Mutating an antibody Fv against Leptospira HigA

The target was the addiction module antidote protein HigA from Leptospira: MSKKYNPHPGNILRDYLDEIGVSQYKLAAETGIPRSNLSNLILGKRSVTPEIAMRLGKFFGQTPKFWLNLQATHDLFEVQNVHGREIDKIRKYSEAV

The starting Fv was: VH: QVQLQESGPGLVKPSETLSLTCTVSGFSVKKDDWHWVRQAPGKGLEWLGVIDVKEEAYYNTPFTSRLTISVDTSKNQFSLKLSSVTAADTAVYYCARDEDTTMQHWGQGTLVTVSS VL: EIVLTQSPDFQSVTPKEKVTITCRASQSVQSNLHWYQQKPDQSPKLLIKHATELLSGIPSRFSGSGSGTDFTLTINSLEAEDAATYYCQQNHIILETFGQGTKLEIK

Backbone model:
């Protein structure tokens, strides 16, 4: 996987809203997620929390895990980019014979 | 560089419809959300409503039956209509641009007086 | 509906003094509380967004603090040009509301 491409869940949300023709304002109105939280999420300044995931999942007809998995994938990729060399050195636990 | 200008009649008779237009320059009206706020003489600020980028409007509770906000993209304007006005609707009316979820650019305001 | 109650309604102040204005929300607005300044016969001007973020071009003597239900606008060394009415505003809930305003006058 390329180190250059690690989309934030907010980028995916923005693209999805554009595709289905729903404004950020409408999403906030229907989900009760504060407009500032949605704006910051879309700008990549805020993470998907469990509450945000539950509210988005309800509105779009998805499981909360869809949004949480997007966040987890993004976060794991970021950790690999910053600390991957150190982490790659960790040995898998094994039992000595 | 973004400028907002309210325009419309300064005097409206009771029971008639108050109609105002906000002309936007330096930015496309269809790219952001736009607010209307009013201020009765000597009183505080009162949020009236907003129209979003999909041209859906949301109104403050007391105004849901009387207030209509709309957009004219060909003229780069958005408008307010408030029906069945009374003296209580006398106010300075402001239009404002929503930026980073806050109202950062405002028109100069226009006084509308409701009087016989 | 979220009611914002400001205190005080009015304050007469001396230049160079520290001024504190409070805003109390009827329920948590997290950090979705904003401060506006309005001088006589002028449009409101946004000073502070999201409780603490000073807008570009606003003097550093202005600061905001708080979260949840209790918020404060502080002017550390008042200048004559700061005579104005100050409003808090929340947009945590779609139906946005303003506080009743706090008028500052110069002695």
């Amino acid at each position: 996987m390329s180190k250059k491409y690690n989309p934030h869940p907010g980028n995916i949300l923005r693209d999805y809203l554009d595709e289905i023709g729903v404004s950020q304002y409408k999403l906030a109105a229907e989900t009760g997620i504060p407009r500032s939280n949605l704006s910051n999420l879309i700008l990549g300044k805020r993470s998907v929390t469990p509450e945000i995931a539950m509210r988005l999942g309800k509105f779009f007809g998805q499981t909360p895990k869809f949004w949480l998995n997007l966040q987890a994938t993004h976060d794991l990729f970021e950790v690999q980019n910053v600390h991957g060399r150190e982490i790659d050195k960790i040995r898998k636990y094994s039992e000595a014979v | 560089q973004v400028q907002l200008q309210e325009s419309g009649p300064g005097l409206v008779k009771p029971s008639e419809t108050l109609s105002l237009t906000c002309t936007v320059s330096g930015f496309s009206v269809k790219k952001d959300d736009w607010h209307w706020v009013r201020q009765a003489p000597g009183k505080g600020l009162e949020w009236l409503g907003v129209i979003d980028v999909k041209e859906e409007a949301y109104y403050n509770t007391p105004f849901t039956s009387r207030l209509t906000i709309s957009v004219d993209t060909s003229k780069n304007q958005f408008s307010l209509k408030l029906s069945s006005v009374t003296a209580a609707d006398t106010a300075v009316y402001y239009c404002a641009r929503d930026e980073d979820t806050t109202m950062q650019h405002w028109g100069q305001g226009t006084l509308v007086t409701v009087s016989s | 509906e979220i009611v914002l109650t400001q205190s005080p309604d009015f304050q007469s102040v001396t230049p160079k003094e520290k001024v504190t204005i409070t805003c109390r929300a009827s329920q948590s607005v997290q950090s979705n509380l904003h401060w506006y300044q309005q001088k006589p016969d002028q449009s409101p001007k946004l000073l502070i967004k999201h409780a603490t973020e000073l807008l570009s071009g606003i003097p550093s003597r202005f600061s905001g603090s708080g979260s949840g239900t209790d918020f404060t606008l502080t002017i550390n060394s008042l200048e004559a040009e700061d005579a104005a009415t100050y409003y808090c505003q929340q947009n945590h809930i779609i139906l946005e509301t303003f506080g009743q305003g706090t008028k500052l006058e110069i002695k």

The site took in target Y25, K26, A28, A29, R35, S36, N37 and S39 in helices, and G21, V22, S23 and P34 in loops. Numbering is sequential along each chain, and binder residues always carry VH or VL. Structures and outcomes alike were computed rather than measured, with each effect read from a comparison of predicted interfaces. Each mutant was built on and compared with the best design so far, called the working design.

VL N32W put tryptophan in place of a CDR-L1 asparagine that hydrogen-bonded to target S36. The mutant was expected to be a weaker binder and was dropped. It could not be placed reliably on the target, but an indole ring probably could not reproduce the reach and shape of asparagine's polar tip.

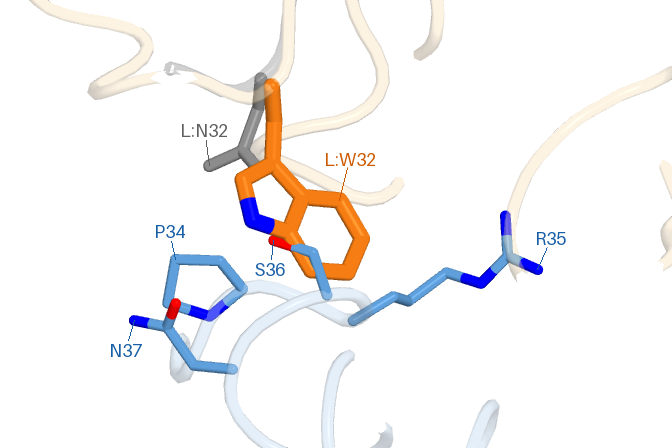
VL N32W laid onto the earlier design's pose, with the old side chain gray, the new one orange and target P34, R35, S36 and N37 blue. Dashes in these pictures mark polar contacts in a single prediction; only those that persist from model to model count as bonds in the text.

VH Y58K replaced a CDR-H2 tyrosine that lay against target Y25. The calculation strongly disfavored it, so the tyrosine stayed. No dependable model of the complex emerged. A flexible, charged lysine was presumably a poor substitute for a broad ring beside the target's aromatic side chain.

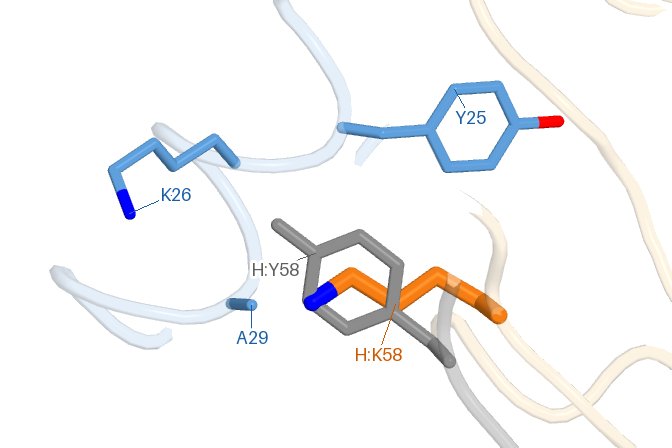
VH Y58K with target Y25, K26 and A29.

In CDR-H3, VH D98Y changed an aspartate that formed a salt bridge with target R35. This was expected to be a much weaker binder and was set aside. Its binding geometry was uncertain, though losing a negative charge next to the arginine was a likely cause.

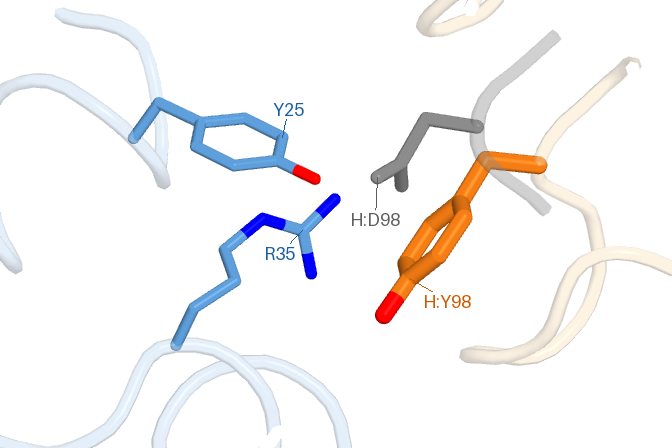
VH D98Y beside target Y25 and R35.

VH D32A shortened a CDR-H1 aspartate that had no consistent contact with the target. It was favored by the calculation and became the working design. The alanine made no regular contact either, while VH K54 lost its packing with target V22 and VL I94 lost its backbone hydrogen bond to target Y25. The contacts did not explain the gain.

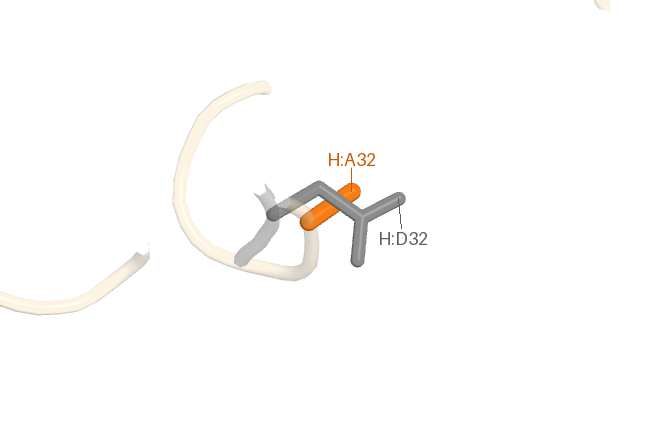
VH D32A, with no target residue near enough to be drawn.

VH D98Y was then tried on this new background, where the aspartate still paired with target R35. It was again strongly disfavored and was not kept. As before, the model gave no trustworthy placement, which suggested that the cost of trading this carboxylate for a ring did not depend on VH position 32.

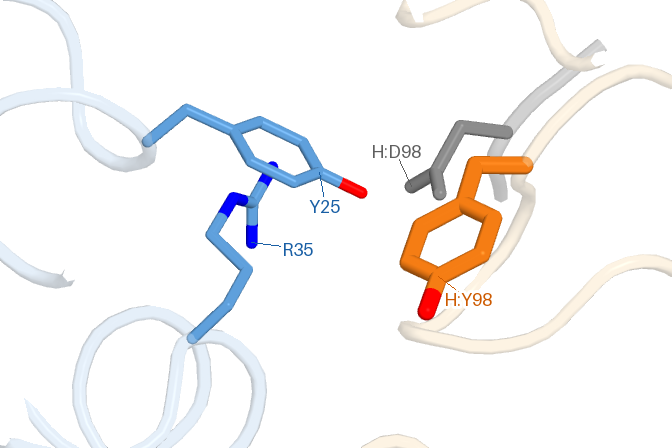
VH D98Y shown with target Y25 and R35.

VL Q30L swapped a CDR-L1 glutamine that only grazed target N37 for leucine. The result was expected to be a far weaker binder, and the glutamine was retained. The mutant had no reliable pose, and so light a contact hardly accounted for the penalty. This edge of the interface may have needed a polar group.

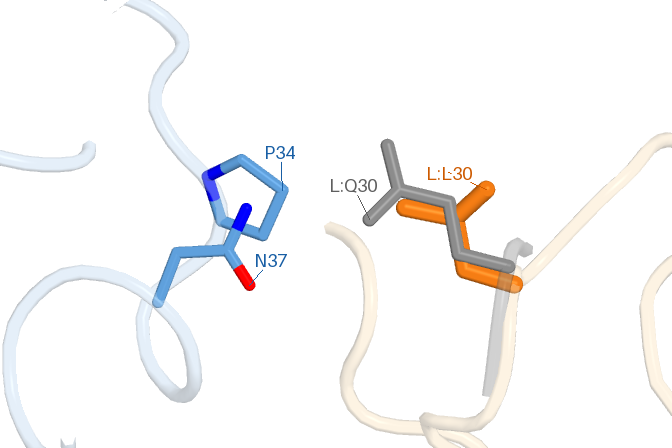
VL Q30L near target P34 and N37.

VH V50T exchanged a methyl for a hydroxyl on a CDR-H2 valine that packed against target Y25. The calculation favored the mutation, and it was carried forward. Threonine kept the packing and added a hydrogen bond to Y25. Being nearly the same shape as valine, it probably gave the tyrosine a polar partner without disturbing the fit.

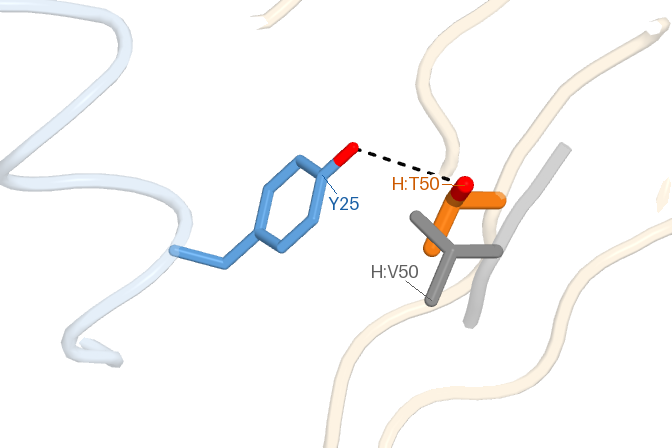
VH V50T next to target Y25.

VL H92N altered a CDR-L3 histidine resting on target P34. The calculation was about neutral on it, so the working design kept histidine. The smaller asparagine only brushed the proline, suggesting that close packing here contributed little.

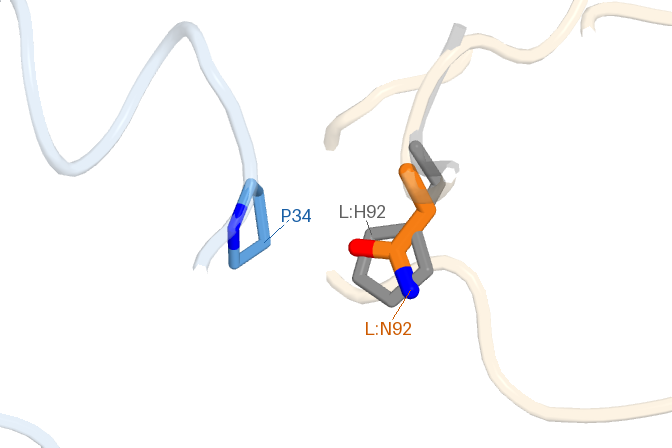
VL H92N beside target P34.

VL N32T put threonine in place of the asparagine hydrogen-bonded to target S36. The mutant was heavily disfavored by the calculation and was discarded. Its contacts could not be read with confidence. Threonine is polar but shorter and branched near the backbone, so polarity without the appropriate geometry was apparently not enough.

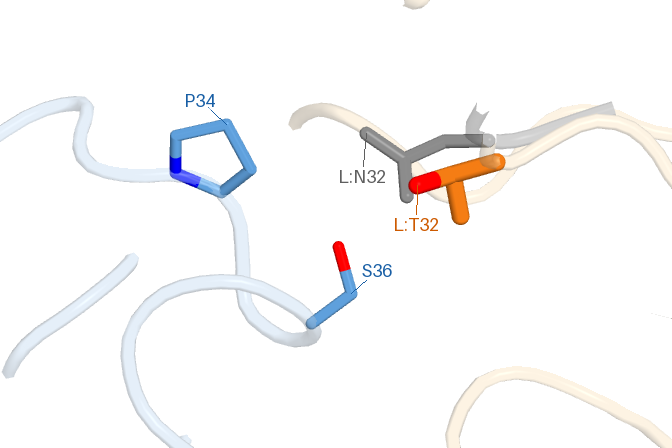
VL N32T laid onto the earlier design's pose, with target P34 and S36.

VH Y58D replaced the tyrosine that by now packed against both target Y25 and A29. A much weaker binder was expected, and the mutation was rejected. There was no convincing pose to inspect. Since lysine and aspartate both fared badly despite opposite charges, loss of the ring's packing surface was the simplest explanation.

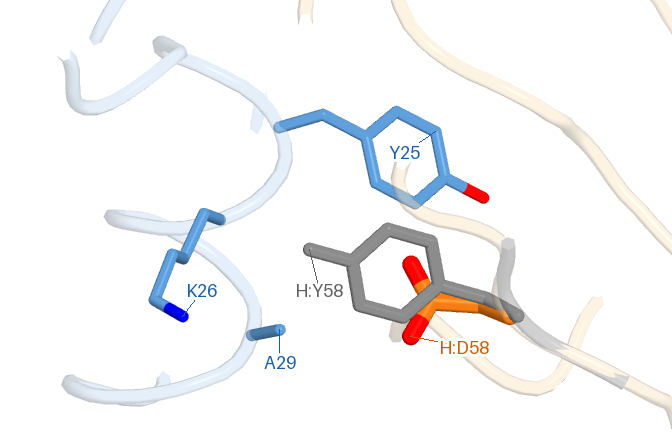
VH Y58D overlaid on the earlier design's pose, with target Y25, K26 and A29.

VH D52E lengthened a CDR-H2 aspartate that hydrogen-bonded to target S23 and packed against S23 and Y25. The calculation strongly disfavored it, leaving aspartate in place. The complex was not modelled with confidence. With the charge unchanged, the extra methylene probably pushed the carboxylate out of a closely fitted position.

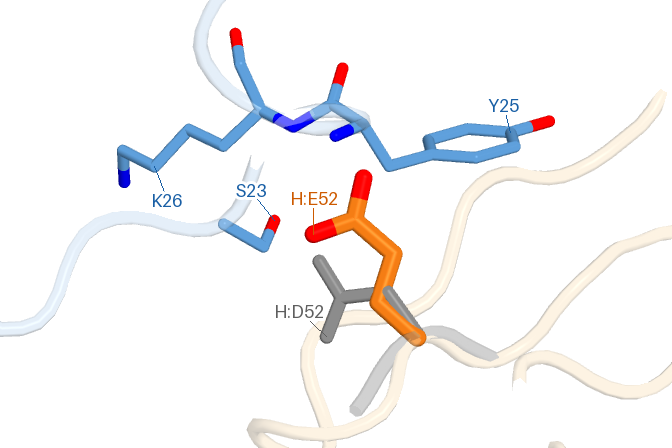
VH D52E laid onto the earlier design's pose, with target S23, Y25 and K26.

VL N32D turned the amide that hydrogen-bonded to target S36 into a carboxylate. This mutant was expected to be a stronger binder and became the working design. The hydrogen bond to S36 remained. Unlike tryptophan or threonine, aspartate preserves asparagine's shape, and its charge may have made it a better acceptor for the serine or suited the neighbourhood of target R35.

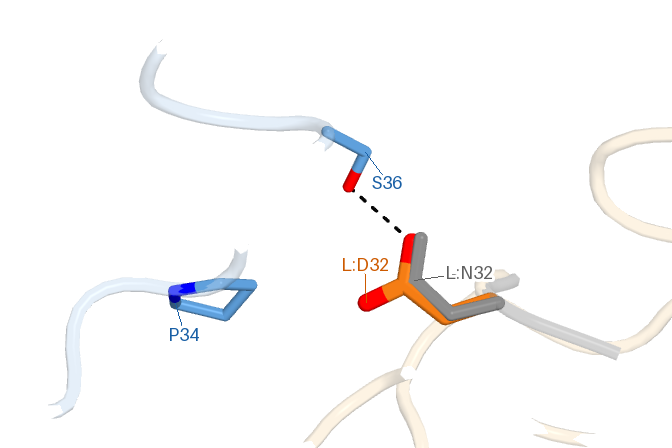
VL N32D with target P34 and S36.

VH T101H enlarged a CDR-H3 threonine that lay against target R35. It was strongly disfavored by the calculation and was not adopted. Histidine packed against target R35 and S36 and hydrogen-bonded to S39. Elsewhere, VH Y58 gained contact with target K26, while VH D33 lost the packing it had with target Y25 in the working design. The ring may have shifted the surrounding fit at a cost that its new contacts did not repay.

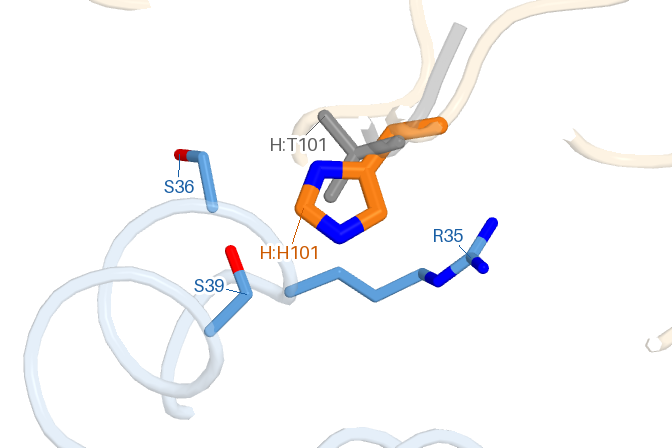
VH T101H among target R35, S36 and S39.

VH K54Y replaced a CDR-H2 lysine lying along target G21 and S23. The mutant was expected to bind about as well as the working design, which stayed unchanged. Tyrosine kept those contacts and reached target V22, and VH Y58 picked up target K26. However, VH D33 lost its salt bridge to target R35 and VH D52 its packing with target Y25, so gains and losses plausibly cancelled.

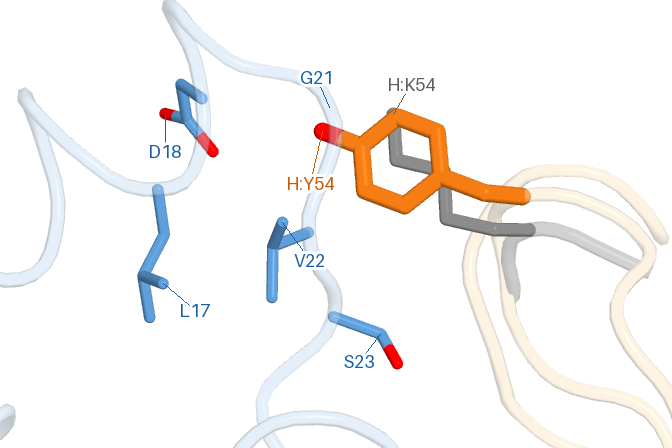
VH K54Y with target L17, D18, G21, V22 and S23.

VH H35W introduced tryptophan at a CDR-H1 histidine in marginal contact with target R35. The calculation disfavored it by a wide margin, and histidine stayed. Tryptophan likewise only skimmed the arginine, and VL E96 gained a hydrogen bond to target Y25. These contacts left the penalty unexplained, although crowding within the Fv was a possibility.

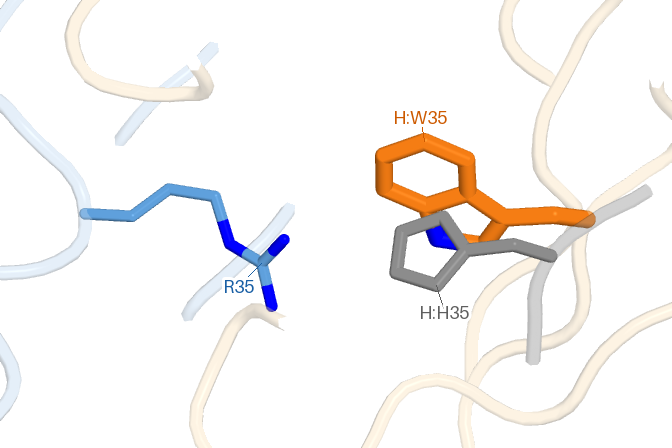
VH H35W near target R35.

VL I94M changed a CDR-L3 isoleucine that packed against target Y25, A28, A29 and R35. It was expected to be a weaker binder and was dropped. Methionine held on to Y25 and A29 but lost A28 and R35. VH Y58 gained packing with target K26 and VL E96 a hydrogen bond to target Y25, but the branched isoleucine seemingly filled this patch better than a flexible, linear chain.

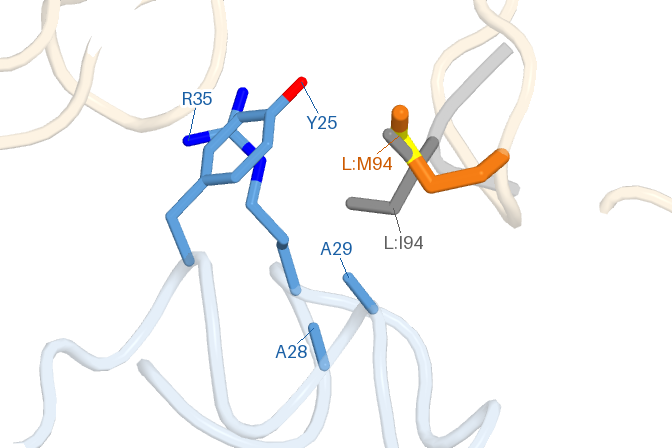
VL I94M against target Y25, A28, A29 and R35.

VH D98Q substituted a neutral amide for the aspartate salt-bridged to target R35. The calculation strongly disfavored this mutant, and it was not kept. Glutamine still hydrogen-bonded to R35, but the VH D33 salt bridge and VH T101 packing with that arginine were lost, while VH Y58 gained a hydrogen bond to the backbone of target K26. Together with the tyrosine results, this pointed to a need for negative charge, which a neutral hydrogen bond did not meet.

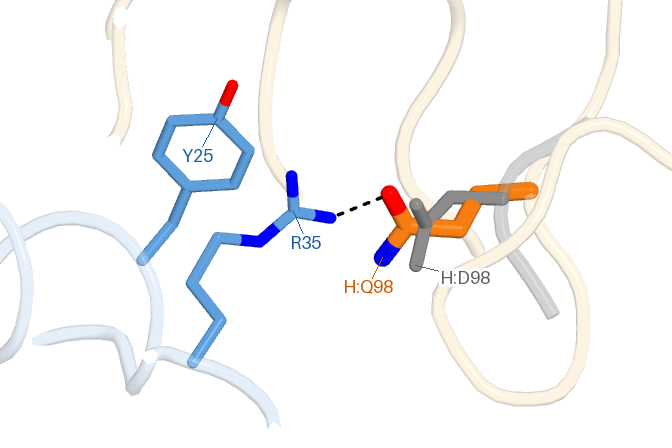
VH D98Q with target Y25 and R35.

VH V53I added a carbon to a CDR-H2 valine that sat against target S23. It was neither clearly favored nor disfavored, so valine remained. Isoleucine made only glancing contact with the serine, which suggested that this packing mattered little.

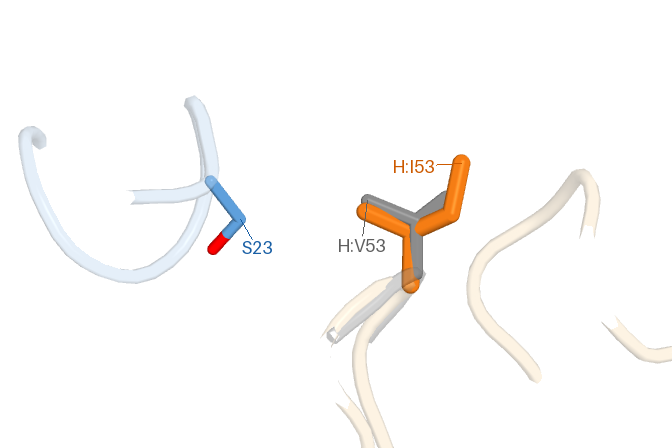
VH V53I beside target S23.

The best design overall was VH D32A + VH V50T + VL N32D. It was expected to be a much stronger binder than the start, and its interface was predicted with moderate confidence.

Its sequence was: VH: QVQLQESGPGLVKPSETLSLTCTVSGFSVKKADWHWVRQAPGKGLEWLGTIDVKEEAYYNTPFTSRLTISVDTSKNQFSLKLSSVTAADTAVYYCARDEDTTMQHWGQGTLVTVSS VL: EIVLTQSPDFQSVTPKEKVTITCRASQSVQSDLHWYQQKPDQSPKLLIKHATELLSGIPSRFSGSGSGTDFTLTINSLEAEDAATYYCQQNHIILETFGQGTKLEIK

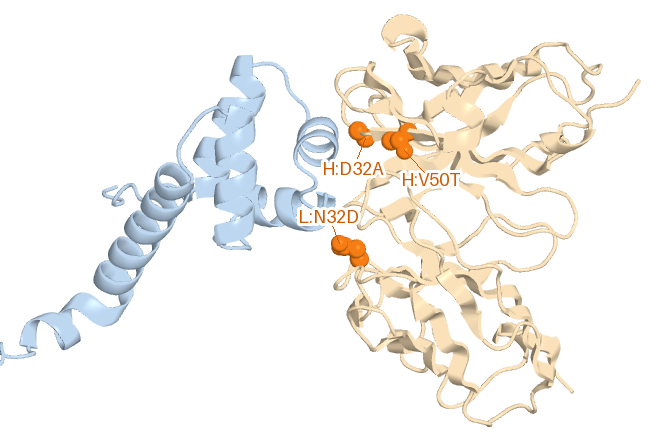
The whole final complex, with the target pale blue, the binder pale orange and the side chains of VH D32A + VH V50T + VL N32D as orange spheres.

Taken together, the predictions favored a binder organized around target R35 and Y25. The arginine was met by the carboxylates of VH D33, VH D98 and VL E96, with the compact VH T101 alongside; of those acids, only VH D98 was tested directly. The tyrosine was best served by an aromatic ring at VH 58, a branched hydrophobic side chain at VL 94 and a small hydroxyl-bearing one at VH 50. For the target's serines, the predictions favored aspartate, at VH 52 for S23 and at VL 32 for S36. VH E56 paired with target K26 but was never varied, and alanine was preferred to aspartate at VH 32, outside the direct contacts.

The predictions argued against neutralizing VH D98, replacing VH Y58 with a charged residue, lengthening VH D52, straightening VL I94 to methionine, putting larger rings at VH 35 or VH 101, placing leucine at VL 30, or departing from the asparagine and aspartate shape at VL 32. VH 53, VH 54 and VL 92 each tolerated the one substitution tried. At the contact positions, what the predictions favored was keeping a side chain's shape while matching its polar chemistry to the target residue opposite.